Side-chain changes in a nanobody designed against a Kingella HLGFF motif protein

The target, a Kingella HLGFF motif protein or one domain of it, has the sequence: MHYFSIADADGRHLGFLVMDAGENESGGQFALSIAEDAQEFPAALLKLAQNQDALFWQATPRGVNLNDGDGRLIGSIFEETLTLAGQRYLLQDLTGSL

The starting nanobody (VHH), 118 residues long, has the sequence: EVQLQASGGGLVQPGGSLRLSCAASGITSDPIVVSWYRQAPGKQREVVATILGFGITFYQDSVEGRFTISRDMAKNTVYLQMNSLKPEDTAVYFCNALILEGRFRFYWGQGTQVTVSS

A model of the two together, with the target as the first chain:
């Protein structure tokens, strides 16, 4: 299980990306848990966080692809950047940070 | 079936304290992410505090230093200790859990009302 915090460009914490590590770590399921500040909730993240359908990730030579339950590409991860629904966010790996 | 039961709300004066509880039943694995949300009348639901499966916590800026989220693994219960309560904390509070049971699923508890009024 891999945990990432999601932040906007200003470093404001928005929520978490949680990835099932999968058996060979080449792909699996993911989920978004939104920890929005009181000001404004990003609509794209809210829509995905409310989705009960399975969401999938897959490792590629160029990074990680994020797909919906129908196999449509909905985002990607490259280095510390999450692109989701056409918006870019900062990721911080929290796995093993205890 | 997985069920979350939120409780512990009530009426309290400004500066007072309350402890909310979110008890999980029917689970086959420990919750991966547990969050407390709140919704005031006429406002959108917002996240207040979150605890991850390995114990890291996150807080909304407006409650940091006043609220503490914690977990009792033996009771499958997550707590929200709310201190130094203000009228602006008045809302219905909900717990939400992310659980992996074949696939990731979110579960919501019923709300518990918190009212901070003199």
């Amino acid at each position: 299980m891999h945990y990432f915090s999601i932040a906007d460009a200003d470093g404001r914490h928005l929520g978490f990306l949680v990835m099932d590590a999968g058996e060979n770590e080449s792909g699996g399921q993911f989920a978004l848990s939104i920890a929005e500040d009181a000001q404004e909730f990003p609509a794209a993240l809210l829509k995905l966080a409310q989705n009960q359908d399975a969401l999938f990730w897959q490792a590629t030579p160029r990074g990680v692809n994020l797909n919906d339950g129908d196999g449509r590409l909905i985002g990607s991860i490259f280095e510390e950047t999450l692109t989701l629904a056409g918006q870019r966010y900062l990721l911080q790996d929290l796995t093993g940070s205890l | 079936e997985v069920q979350l039961q939120a409780s512990g709300g009530g009426l309290v004066q400004p500066g007072g304290s309350l402890r909310l509880s979110c008890a999980a039943s029917g689970i086959t694995s420990d919750p991966i992410v547990v969050s407390w949300y709140r919704q005031a009348p006429g406002k959108q639901r917002e996240v207040v505090a979150t605890i991850l499966g390995f114990g890291i916590t996150f807080y909304q800026d407006s409650v940091e230093g006043r609220f503490t989220i914690s977990r009792d693994m033996a009771k499958n219960t997550v707590y929200l200790q709310m201190n130094s309560l203000k009228p602006e904390d008045t809302a219905v509070y909900f717990c939400n859990a992310l659980i992996l049971e074949g696939r990731f699923r979110f579960y919501w508890g019923q709300g518990t009302q918190v009212t901070v009024s003199s």

Both chains are numbered sequentially, without an antibody numbering scheme. The site lies mainly on the target's strands, which present Y3, F16, V18 and the run from Q29 to I34, while loops contribute M1, D20, L94, T95 and L98. The binder meets it with I32 in CDR1, with T50, L52, F54, I56 and F58 in CDR2, and with L98, G102, F104 and F106 in CDR3.

Nothing here has been assayed; all structures and effects on binding are a model's predictions. Each round alters the template, meaning the best design so far, and is compared with it.

The first round makes V33→G in CDR1, and the variant scores below the template. The valine only grazes target Y3, V18 and S33, yet with glycine the binder cannot be placed reliably. Such light contacts hardly explain the result, though glycine may loosen the loop.

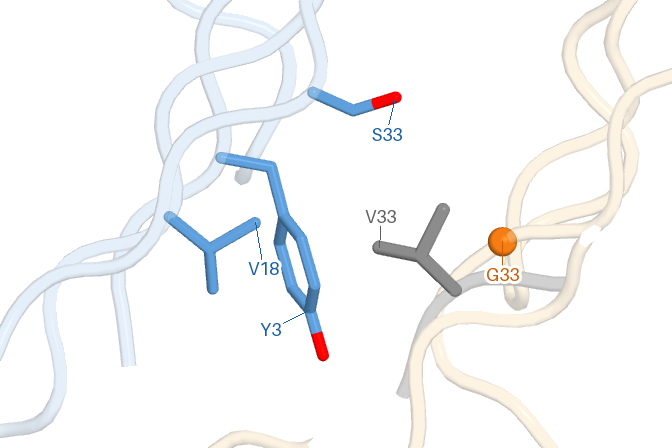
V33→G beside target Y3, V18 and S33, with the old side chain gray, the new one orange and target residues blue. These views use one predicted model apiece and draw its polar contacts as dashes; the text counts only contacts that most of the models share.

The CDR3 pair R103→L/F104→V also scores below the template. Binder R103 is marginal to the interface, whereas F104 lies against target M1, V18, D20, Q29, F30 and A31. No dependable pose emerges for the variant. Valine is probably too small to cover that patch, but the two changes are not separated.

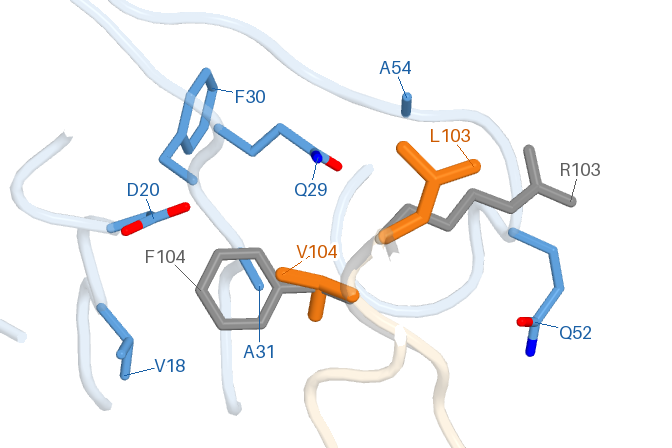
R103→L/F104→V laid onto the template's pose, with target V18, D20, Q29, F30, A31, Q52 and A54.

With L98→F/R103→K, again in CDR3, the design scores below the template. Binder L98 rests on target V18 and A31, where a rigid ring may be too bulky, while lysine preserves the charge at 103. The variant's placement is uncertain, and neither change can be blamed alone.

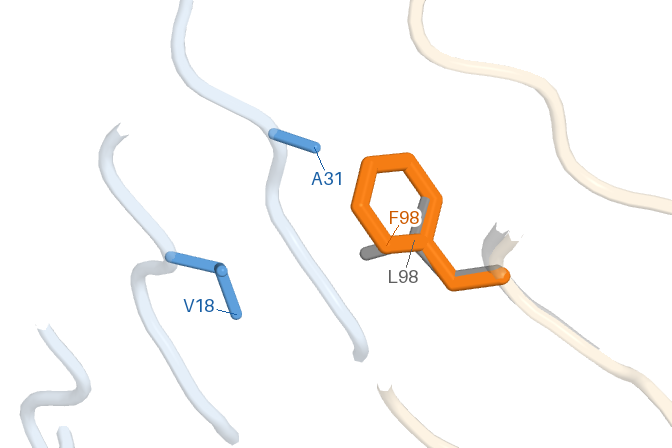
L98→F laid onto the template's pose, beside target V18 and A31.

Combining L52→I/F104→Y, in CDR2 and CDR3, gives a score below the template. Binder L52 sits against the rings of target Y3 and F16. Isoleucine moves its branch nearer the backbone, and tyrosine adds a hydroxyl to the ring at 104, but there is no trustworthy pose to show the effect of either.

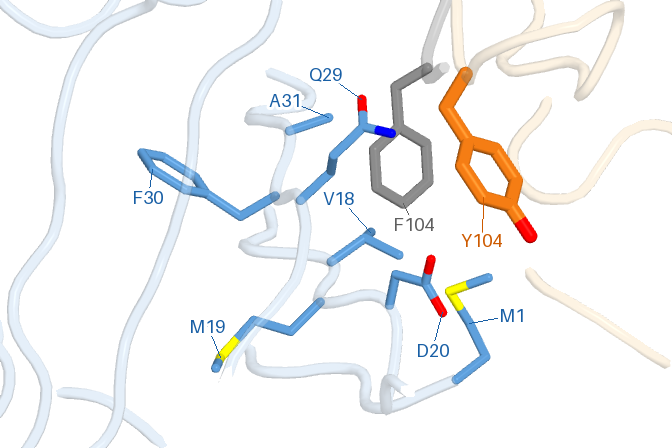
F104→Y laid onto the template's pose, among target M1, V18 to D20 and Q29 to A31.

On its own, F104→Y scores below the template as well. One added hydroxyl is enough to leave the complex poorly defined. The ring's surroundings, including target M1, V18 and A31, are largely nonpolar and may offer that group neither room nor a partner. This change could account for the previous round without any harm from L52→I.

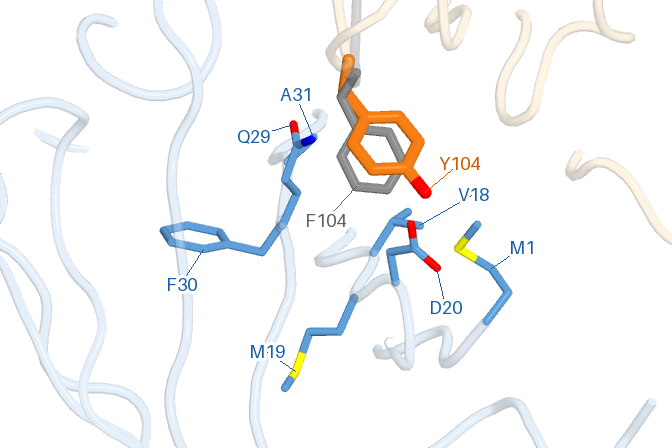
F104→Y with target M1, V18 to D20 and Q29 to A31.

In CDR2, T50→A/L52→Q scores below the template. Both original residues touch target F16, and the leucine also reaches Y3. Shortening one and making the other polar plausibly strips nonpolar cover from these rings, although the variant gives no firm pose to confirm it.

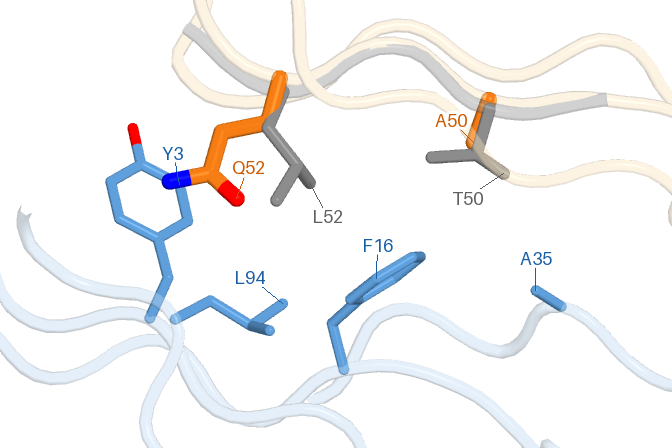
T50→A/L52→Q laid onto the template's pose, with target Y3, F16, A35 and L94.

The next round, F104→L/F106→Q, scores below the template. It removes both the broadly engaged ring at binder position 104 and the CDR3 ring that lies on target A31 and S33. The binder is no longer placed with confidence, perhaps because too much flat packing surface goes at once.

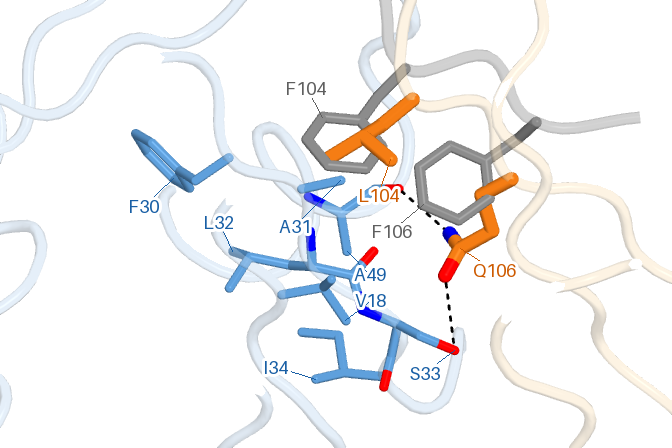
F104→L/F106→Q with target V18, F30 to I34 and A49.

The CDR1 change I32→M scores about level with the template. Isoleucine lies against target M1 and Y3, and its backbone hydrogen-bonds to Y3. The longer methionine keeps both packing partners and extends to V18, but the hydrogen bond disappears. Elsewhere, binder I56 loses touch with target L98, and binder F104 with target D20. The gain and the losses seem to cancel, and the change is not kept.

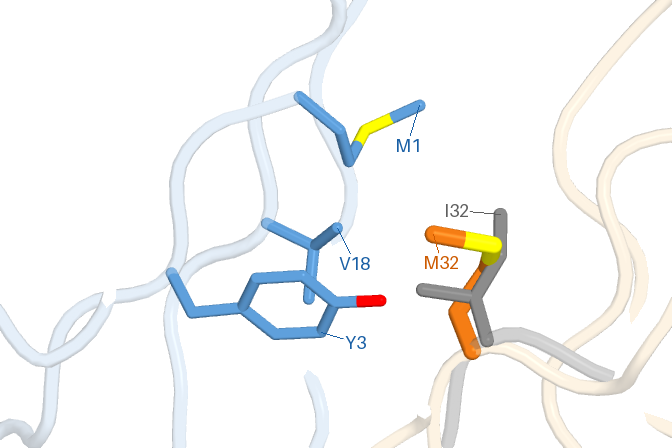
I32→M beside target M1, Y3 and V18.

The variant L100→P/F104→L scores below the template. Binder L100, in CDR3, only brushes target M1 and D20, and the new contacts cannot be read reliably. Proline may distort the loop, or the loss of the F104 ring may suffice.

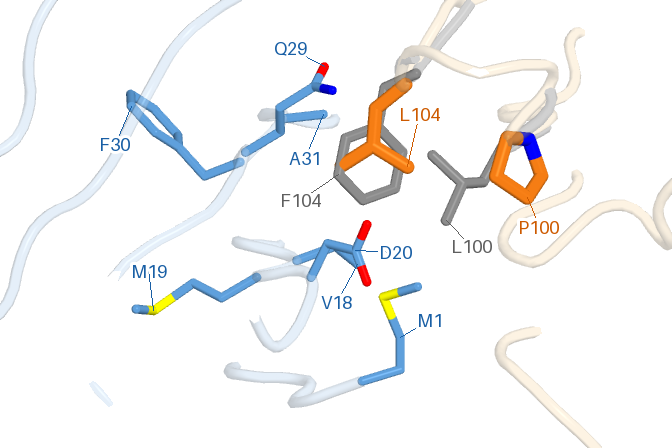
L100→P/F104→L with target M1, V18 to D20 and Q29 to A31.

A design carrying L52→I/G102→Y scores below the template too. The backbone of binder G102 hydrogen-bonds to target Q29, and because glycine allows turns that other residues resist, tyrosine may disturb that geometry. Isoleucine might also fit less well against target Y3 and F16. With no settled pose and neither change tested alone, the cause stays open.

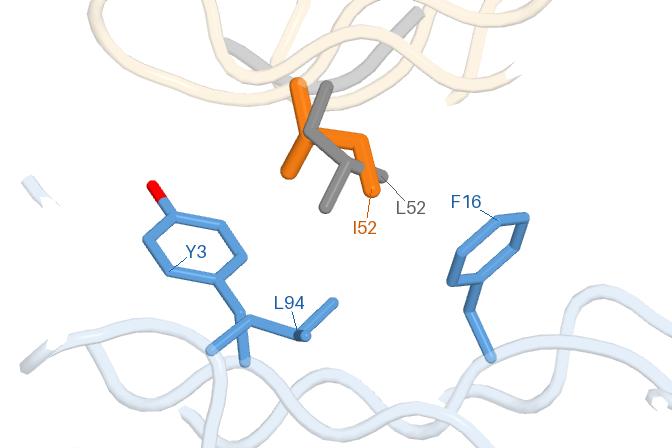
L52→I beside target Y3, F16 and L94.

The single change L100→K scores far above the template. Where leucine made only glancing contact with target M1 and D20, lysine lies against D20 and forms a salt bridge with it. Its long, flexible chain can carry a positive charge out to this acidic loop residue at the rim of the patch covered by binder F104. The large gain in predicted binding probably comes from adding that pairing at a position with little packing to lose. This variant becomes the template.

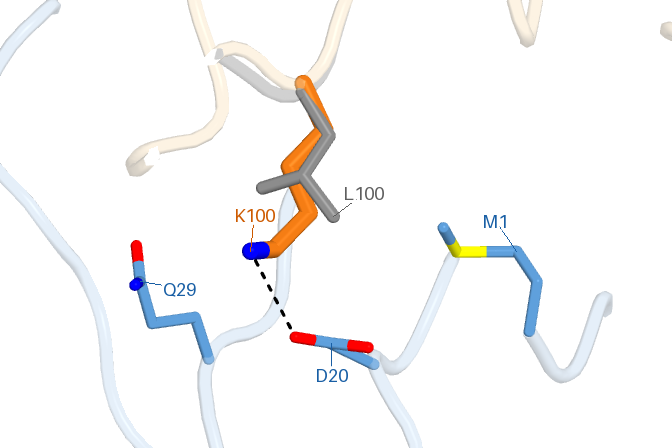
L100→K with target M1, D20 and Q29.

Made on the K100 template, F54→N in CDR2 scores above it. The phenylalanine touches target Y3, L94 and L98. Asparagine stays against Y3 and exchanges the leucine contacts for hydrogen bonds to the backbone of target L94 and T95. Loops often leave backbone groups unpaired, so a small amide may suit this edge of the site better than a ring does. N54 is carried forward alongside K100.

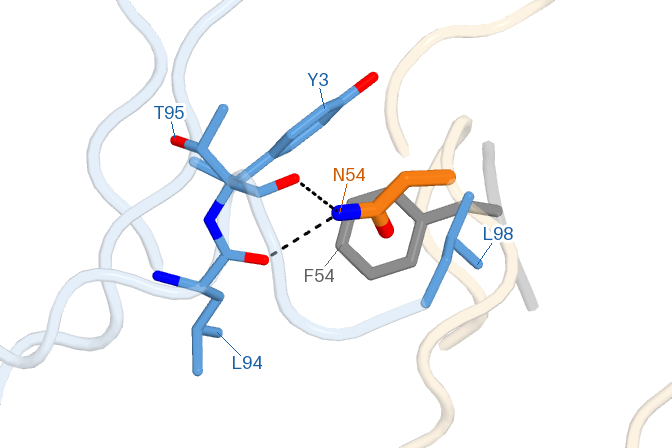
F54→N with target Y3, L94, T95 and L98.

Further along CDR2, F58→M scores roughly the same as the template. Both side chains rest on target H13 and F16, which suggests that this position needs nonpolar bulk but not necessarily a ring. The template retains F58.

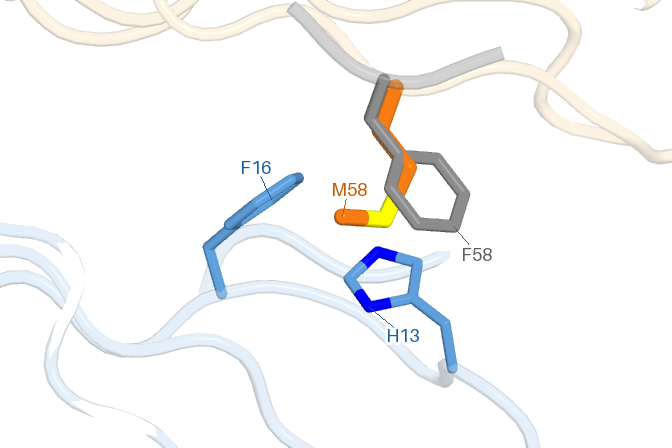
F58→M beside target H13 and F16.

With I32→N/F106→H, in CDR1 and CDR3, the design scores above the template. Asparagine preserves the contacts that isoleucine now makes with target M1, Y3 and V18, and adds a hydrogen bond to Y3. Histidine keeps a ring against target S33 and gains a hydrogen bond to the backbone of target L32. Each change thus adds a polar link without giving up a packing partner, a plausible source of the improvement, though their shares are unknown. Both enter the template.

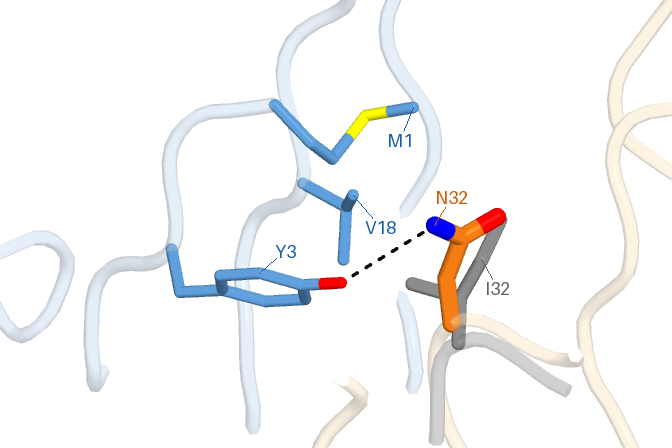
I32→N beside target M1, Y3 and V18.

The CDR1 pair V33→Y/S35→N scores far below the template. Beforehand, binder V33 rests on target S33, and binder S35 scarcely reaches it. Both new side chains hydrogen-bond to that serine, and the tyrosine also meets target V18. Binder N54 picks up a hydrogen bond to the backbone of target T95, while binder N32 loses its packing against target Y3. These contacts, mostly gains, do not explain so large a fall. The bulky tyrosine may crowd its neighbours or the asparagine may unsettle the binder's fold, and neither is kept.

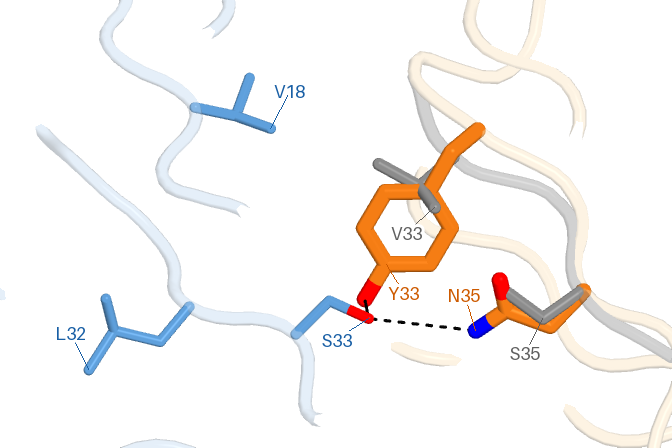
V33→Y/S35→N with target V18, L32 and S33.

In CDR3, F104→Q also scores far below the template. The ring covers target M1, V18, Q29, F30 and A31, whereas glutamine packs only against A31 and hydrogen-bonds to the backbone of V18. Packing is also lost between binder N32 and target Y3, and between binder K100 and target Q29, although N54 again gains a bond to the backbone of target T95. The new hydrogen bonds apparently cannot repay the loss of a broad nonpolar contact, and F104 stays.

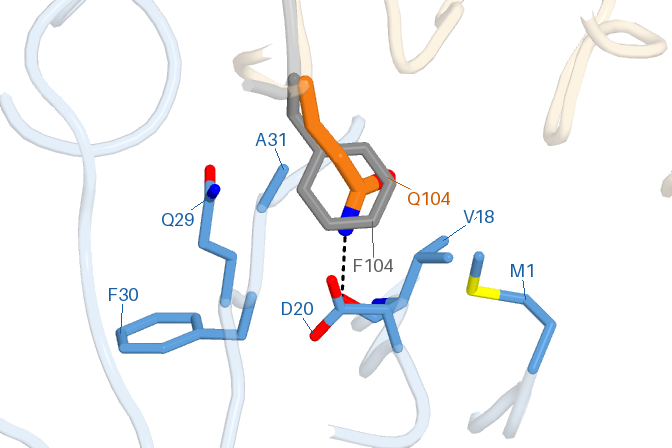
F104→Q with target M1, V18, D20 and Q29 to A31.

The best design overall carries I32→N/F54→N/L100→K/F106→H. It scores far above the starting nanobody, and its interface is predicted with confidence.

Its sequence is: EVQLQASGGGLVQPGGSLRLSCAASGITSDPNVVSWYRQAPGKQREVVATILGNGITFYQDSVEGRFTISRDMAKNTVYLQMNSLKPEDTAVYFCNALIKEGRFRHYWGQGTQVTVSS

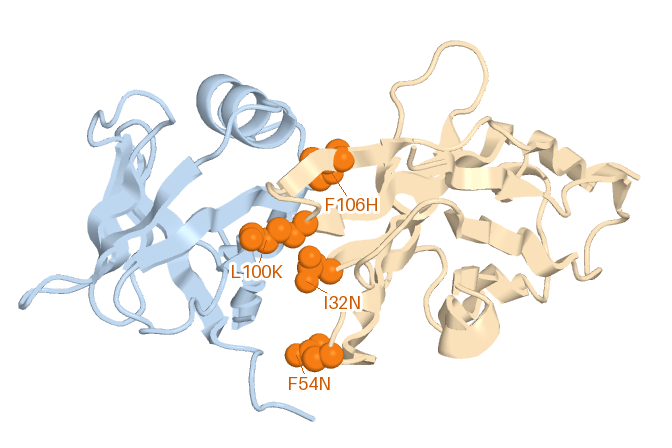
The whole final complex, with the target pale blue, the binder pale orange and the side chains that differ from the start as orange spheres.

Against this target, the predictions favor a nonpolar centre bordered by well-matched polar groups. The centre needs phenylalanine at binder position 104, spread over target M1, V18 and Q29 to A31. Beside it, binder L98 covers target V18 and A31, binder L52 covers target Y3 and F16, and binder T50 and F58 add to the packing on F16, with methionine serving about as well at 58. At the border, the largest predicted gain comes from lysine at 100, paired with target D20. A small amide is favored at 54, where it reaches the backbone of target L94. Asparagine at 32 and histidine at 106 are favored as a pair, hydrogen-bonding to target Y3 and the backbone of target L32 while still packing.

The predictions argue most consistently against replacing binder F104: tyrosine and glutamine each score below it alone, and valine and leucine do so in company with other changes. They also disfavor glycine at 33 and, strongly, tyrosine there together with asparagine at 35. Binder T50, L52, L98 and G102 are safest left as they are, although that evidence comes only from paired changes. Extra hydrogen bonds are no guarantee of better predicted binding; those that accompany gains here come from side chains no larger than the ones they replace, with the F104 ring left in place.